Shaping a minibinder against a Nocardia oxidoreductase

Our target is a deazaflavin-dependent oxidoreductase of the nitroreductase family, from Nocardia. The site we are looking at is a largely nonpolar surface, formed by a helix, neighbouring strands and several loops.

Here is the target sequence, which may be one domain of the protein: MEPGGRGPTARAPRVAGRAPGLAVVVHRGRSSGRRYRTPVTVFARDGVYRVALTYGREVDWLKNILAAGEFELEINGRTETVRAPVVRHDPKASWAPPGVRQALSALGAEFYVEAPRA

And here is our starting design, a minibinder of 75 residues: PGGGAYSQYKSLFKIFQKYYYKTAPGSPRLRRILRRLRRALRRLAEAEDDDEADPEDALDLASLEAEFFEEIAAA

The binder meets the target with helices 1 and 3. In each trial, a script makes several swaps in the working design, meaning the best binder so far. All structures and outcomes here are computer predictions, not measurements.

1. We begin with S11M, E65I and F69H. Binder S11 grazes target L107, E65 grazes target T41, T54 and Y55, and F69 rests against target T41, V100 and L104. These swaps leave the binder much weaker in the prediction. It no longer has a reliable placement, so we cannot read new contacts. A polar histidine may suit that greasy patch poorly, but any of the swaps could be responsible.

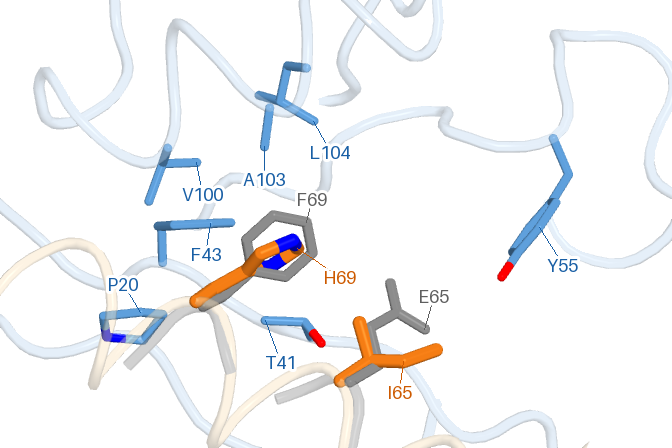
Binder swaps F69H and E65I are overlaid on the earlier pose near target T41, Y55, V100 and L104, with old side chains gray, new ones orange and target residues blue. These views use one predicted model apiece and draw its polar contacts as dashes; the text follows the consensus of the predictions, so the two can differ.

2. Next come Q8R, L59F and A66T. Binder Q8 lies against target Y55, L59 against target P39, and A66 against target G21, L22 and T41. In this binder, the swaps do not appreciably alter predicted binding. R8 keeps its partner, F59 also reaches target V24, and T66 adds a hydrogen bond to target T41. The added contacts bring no clear gain, and we keep the starting design.

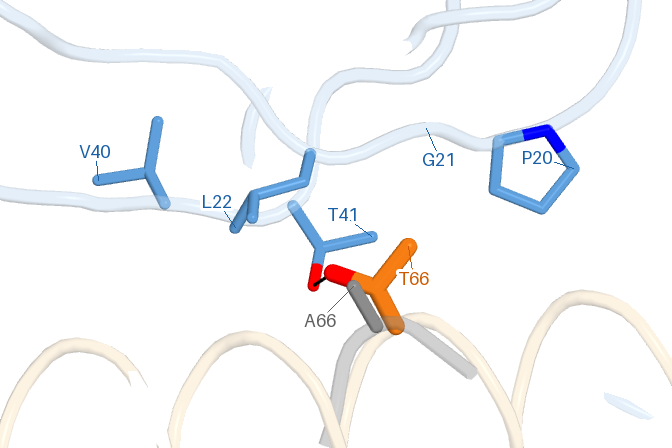
Binder swap A66T is shown beside target G21, L22 and T41.

3. Now S11R accompanies L59F and A66T. Again, S11 only brushes target L107, L59 sits on target P39, and A66 meets target G21, L22 and T41. Against the working design, this set is predicted to make a better binder, and we carry it forward. R11 lies along target L107 and hydrogen-bonds to its backbone, F59 covers target L22 and P39, and T66 bonds to target T41. Binder E65 also engages target T54 and Y55, while binder Y19 leaves target G99. Comparison with trial 2 suggests that arginine's long reach at position 11 helps, although that trial also changes Q8.

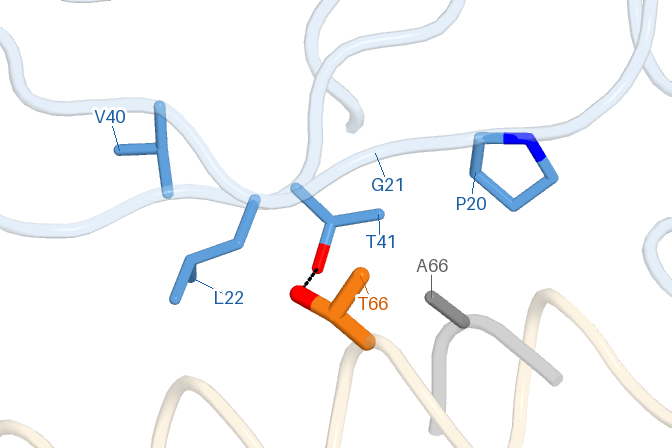
Binder swap A66T appears among target P20, G21, L22, V40 and T41.

4. Consider Y19F, T23M and L61F. Binder Y19 leans on target Q102, T23 hydrogen-bonds to that same glutamine, and L61 has no lasting target contact. The thing to know about these swaps is that they weaken the modelled interaction. F19 touches target Q102 and A103, but neither M23 nor F61 holds a contact. Binder E65 also loses its bond to target T54 and its packing with Y55, which may account for some of the cost.

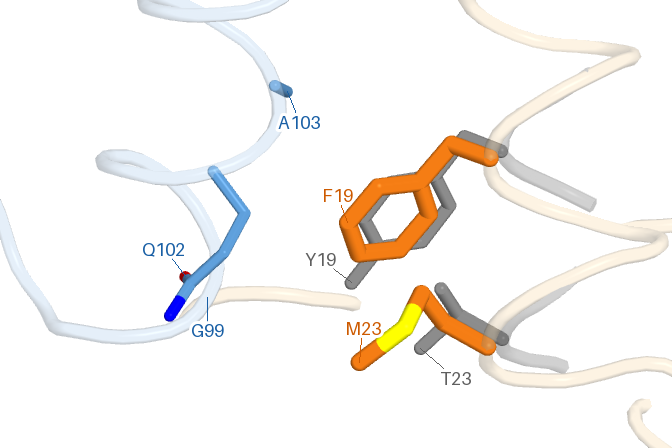
Binder swaps Y19F and T23M are drawn with target G99, Q102 and A103.

5. We turn to A58V, L61F and S63A, all in helix 3. A58 skims target P39, L61 has no steady partner, and S63 skims target L22. The swaps leave us with a stronger predicted binder, which becomes the working design. The new side chains still touch only lightly, with F61 now brushing target Y55. Elsewhere, binder L12 gains target Y55, and F59 trades target L22 for V24 and R37. The benefit may be indirect, with a more nonpolar rim and a helix-friendly alanine helping the neighbours settle.

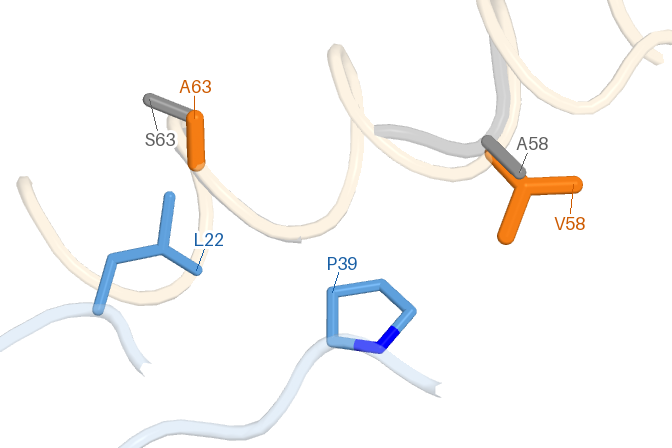
Binder swaps A58V and S63A are shown with target L22 and P39.

6. Take Y9L, E70Y and A73Y. Binder Y9 contacts target Y55, E70 contacts target P20, and A73 fits against target P20 and P97. In this binder, the swaps reduce predicted binding. L9 keeps its contact, Y70 moves to target P13 and A19, and Y73 adds target R18 and A19. Binder T66 and E67 also reach target P13, but R11 loses packing with target L107, and F69 with target T41. Perhaps the bulky rings gain peripheral contacts at the expense of the central fit.

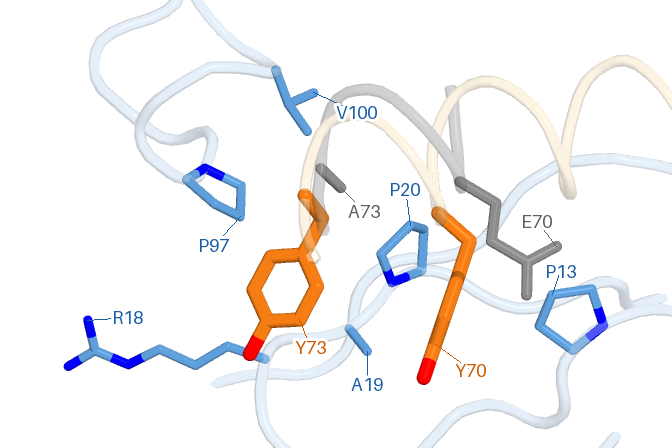
Binder swaps A73Y and E70Y appear near target P13, R18, A19, P20 and P97.

7. Here we have Y9F, V58A and E65N. Y9 rests on target Y55, V58 grazes target P39, and E65 hydrogen-bonds to target T54 and Y55 while lying against the tyrosine. Against the working design, the result is predicted to be a far poorer binder. F9 keeps its contact, A58 has none, and N65 merely brushes target T41 and Y55. Binder F69 also loses target T54. Asparagine is shorter than glutamate and uncharged, so a plausible cause is its failure to reach those two hydrogen-bond partners.

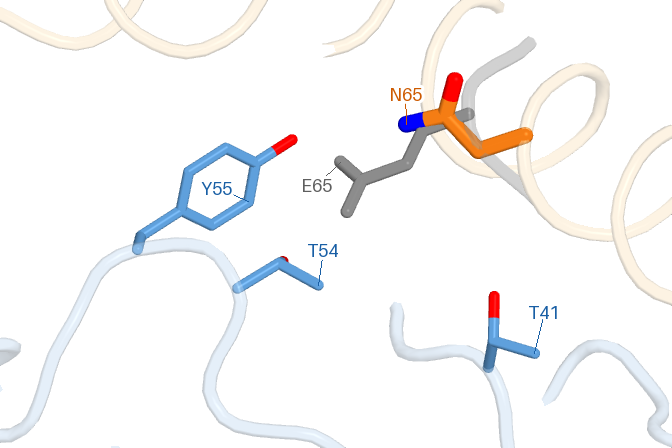
Binder swap E65N is shown with target T41, T54 and Y55.

8. Now try I15T, F69H and E70D. I15 sits against target A106 and L107, F69 against target T41, T54, V100 and L104, and E70 against target P20. What to know here is that the swaps greatly weaken the computed interaction. No dependable binding arrangement emerges. Making two hydrophobic contact residues more polar at once probably undermines the grip of both helices.

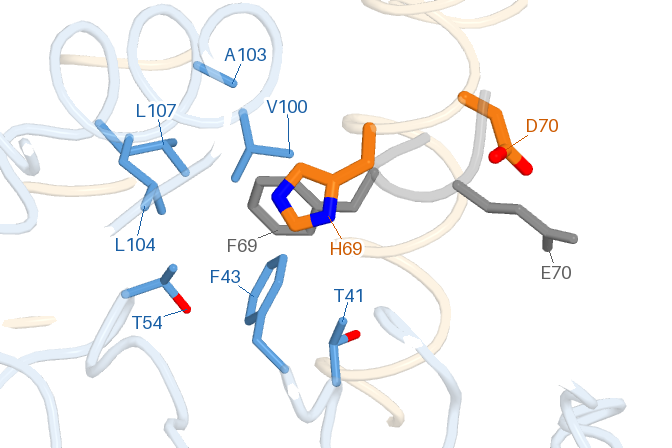
Binder swaps F69H and E70D are drawn with target T41, T54, V100 and L104.

9. Next are F59W, F69M and I72D. F59 covers target V24, R37 and P39, F69 occupies the patch around target V100 and L104, and I72 meets target G99 and V100. These swaps leave a far weaker predicted binder, with no trustworthy pose. Burying aspartate's charge against nonpolar surface is likely costly, and flexible methionine may be a poor substitute for a flat ring.

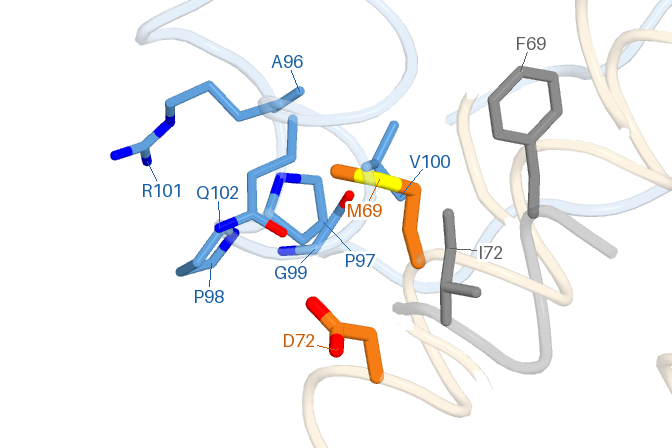
Binder swaps F69M and I72D are overlaid on the earlier pose near target P97, G99 and V100.

10. Consider F59L, A62V and I72R. F59 spans target V24, R37 and P39, A62 sits against that same proline, and I72 touches target G99 and V100. In this binder, the swaps sharply reduce expected binding, and its position becomes uncertain. Branched valine may crowd the close approach at position 62, while arginine brings charge to a nonpolar contact. We cannot separate those effects from losing the ring at 59.

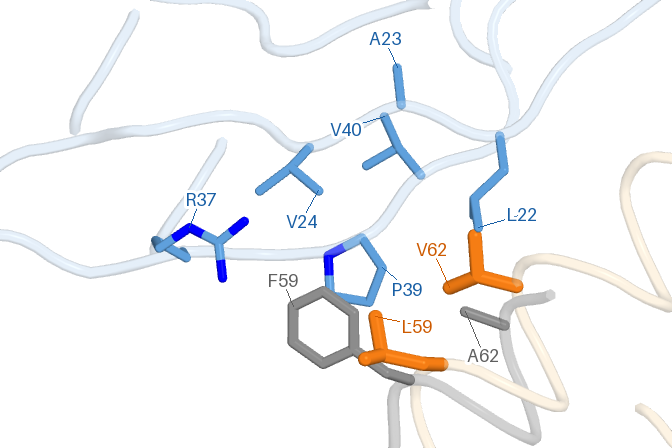
Binder swaps F59L and A62V are overlaid on the earlier pose beside target V24, R37 and P39.

11. We move to E65L, F69W and I72F. E65 bonds to target T54 and Y55, while F69 and I72 both press against target V100 and nearby residues. Compared with the working design, this is predicted to be a much poorer binder. It cannot be placed with confidence. Leucine's side chain offers no hydrogen bonds, and the two larger aromatics may overfill the space.

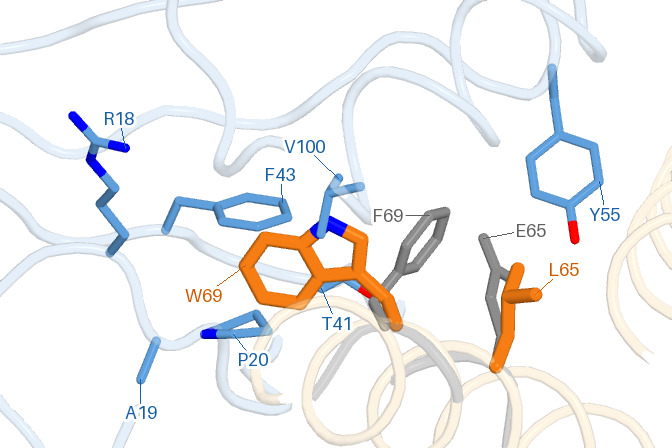
Binder swaps F69W and E65L are overlaid on the earlier pose near target T41, F43, Y55 and V100.

12. The same positions now receive E65P, F69G and I72M, so the same contacts, including target T54, Y55 and V100, are in play. The point about this set is that it greatly weakens the predicted interaction. Again we have no reliable pose. Proline and glycine both tend to destabilize helices, so helix 3 may lose its shape as well as its contacting side chains.

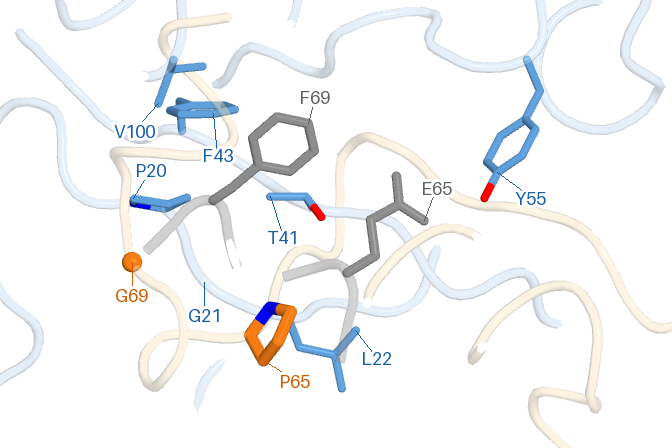
Binder swaps F69G and E65P are overlaid on the earlier pose near target L22, T41, Y55 and V100.

13. Take I15V, Y19F and I72V. Binder I15 touches target A106 and L107, Y19 touches target A103, and I72 touches target G99 and V100. The swaps leave an about equally good predicted binder, and the working design stays. Both valines keep their partners, and F19 adds target Q102. Binder F16 gains packing with target L107 as R11 loses it, and A73 leaves target P20. Preserving branched, nonpolar side chains apparently suffices in this combination.

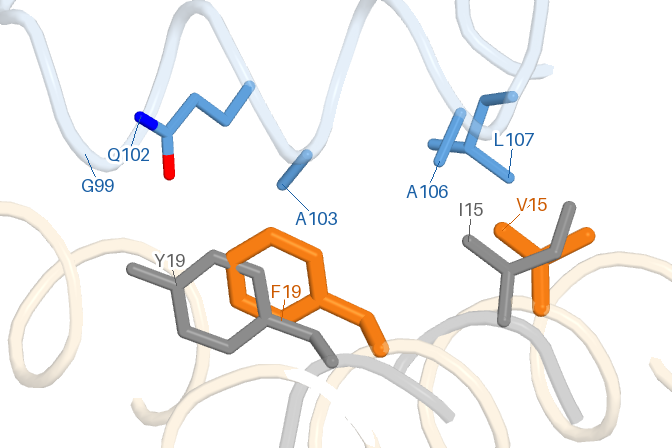
Binder swaps Y19F and I15V appear beside target Q102, A103, A106 and L107.

14. Here come F61L, A62F and E70Q. F61 brushes target Y55, A62 rests on target P39, and E70 on target P20. In this binder, the swaps reduce modelled binding by a wide margin. L61 loses contact, F62 stays on the proline, and Q70 adds a hydrogen bond to the backbone of target P20. Meanwhile, binder F59 shifts from target V24 and R37 to L22, suggesting that a ring at 62 displaces its neighbour.

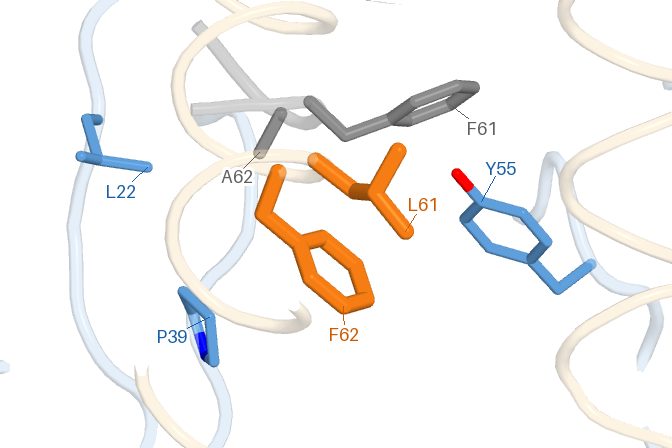
Binder swaps A62F and F61L are shown with target L22, P39 and Y55.

15. Now look at L12M, F59W and I72V. L12 bridges target Y55 and L107, F59 covers target V24, R37 and P39, and I72 meets target G99 and V100. Against the working design, the swaps are predicted to give a poorer binder. M12 adds target T54 while binder F69 loses it, W59 exchanges target R37 for P8, and V72 keeps its partners. Since V72 is tolerated in trial 13, the methionine and tryptophan are likelier suspects.

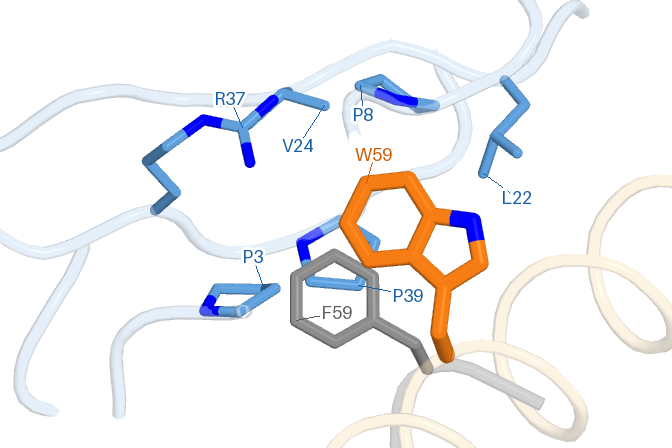
Binder swap F59W is drawn with target P8, V24, R37 and P39.

16. Next we have F59Y, A62Y and F69V. F59 and A62 share target P39, and F69 contacts target T41, T54, V100 and L104. The thing to know is that these swaps weaken the predicted interaction severely. Y59 rests only on target L22, Y62 on target P39 and Y55, and V69 only on target P20. Valine seems too short to fill the ring's place, and bulk at 62 may again displace residue 59.

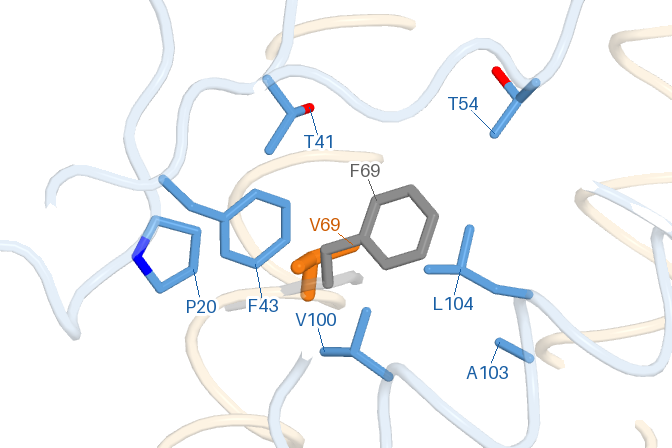
Binder swap F69V appears with target P20, T41, T54, V100 and L104.

17. Consider V58F, I72L and A73G. V58 grazes target P39, I72 lies on target G99 and V100, and A73 on target P20 and P97. The swaps leave the binder far weaker in the computation. F58 remains peripheral, L72 keeps only target G99, and G73 loses both prolines, just skimming target V100. This end of helix 3 probably depends on a close fit, down to side-chain branching and alanine's methyl group.

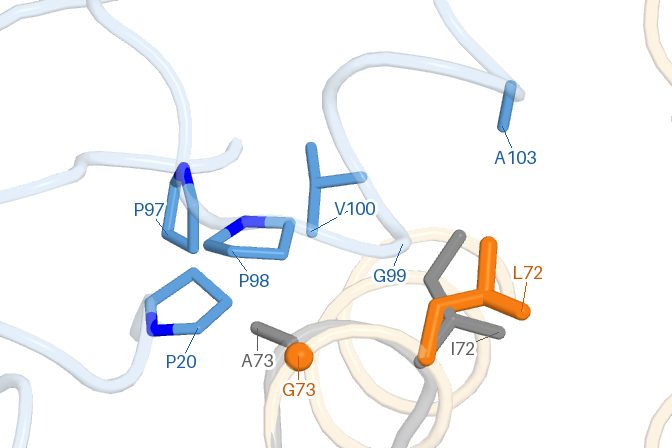
Binder swaps I72L and A73G are shown near target P20, P97, G99 and V100.

18. We turn to Q8E, T23K and T66A. Q8 contacts target Y55, T23 brushes target Q102, and T66 sits against target G21, L22 and T41, hydrogen-bonding to the threonine. In this binder, the swaps scarcely alter predicted binding, and we do not keep them. E8 holds its contact, K23 leans on target Q102, and binder F69 gains target F43. A66 keeps the packing without the hydrogen bond, so that bond looks dispensable, unless the other changes compensate.

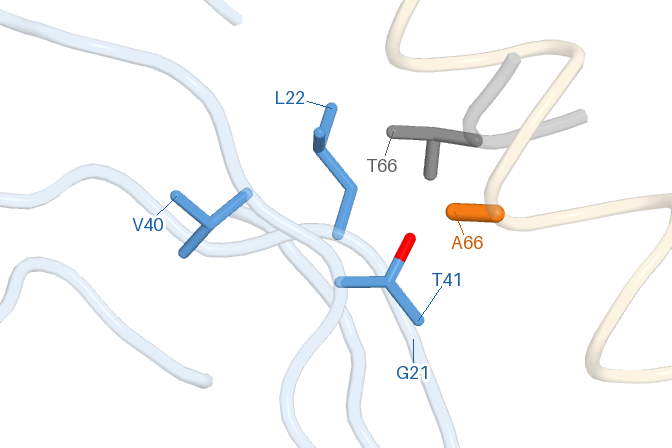
Binder swap T66A is drawn beside target G21, L22, V40 and T41.

The best design overall comes from trial 5 and carries S11R, A58V, L59F, L61F, S63A and A66T. It is predicted to bind far better than the start, with a confidently modelled interface.

Here is its sequence: PGGGAYSQYKRLFKIFQKYYYKTAPGSPRLRRILRRLRRALRRLAEAEDDDEADPEDVFDFAALETEFFEEIAAA

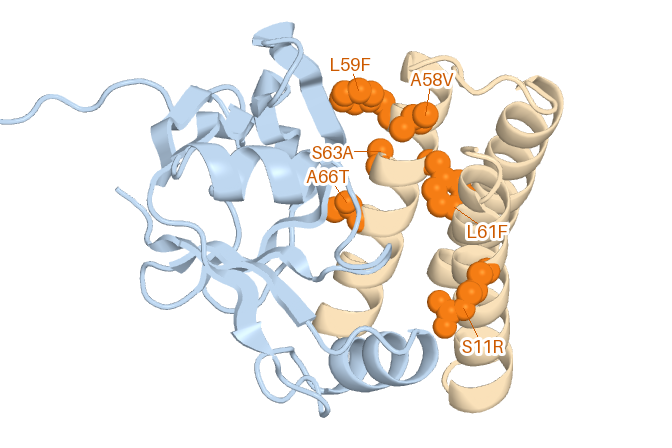
The whole final complex shows the target in pale blue and the binder in pale orange, with side chains that differ from the start as orange spheres.

So what does this target want? Because the swaps come in groups, preferences at single positions remain inferences. On binder helix 3, the predictions favor phenylalanine at 69 against target T41, V100 and L104, glutamate at 65 bonding to target T54 and Y55, and phenylalanine at 59 over target V24, R37 and P39. They favor alanine at 62 and 73, where the helix approaches target prolines, threonine or alanine at 66, and isoleucine, or possibly valine, at 72. On binder helix 1, they favor arginine at 11 reaching the backbone of target L107, with leucine at 12 and a branched nonpolar residue at 15 alongside it.

The predictions argue against replacing binder F69 or E65, adding bulk at 62 or 73, putting charge at 72, or introducing proline or glycine into helix 3. Above all, they favor preserving the close central fit over collecting extra contacts at the edge.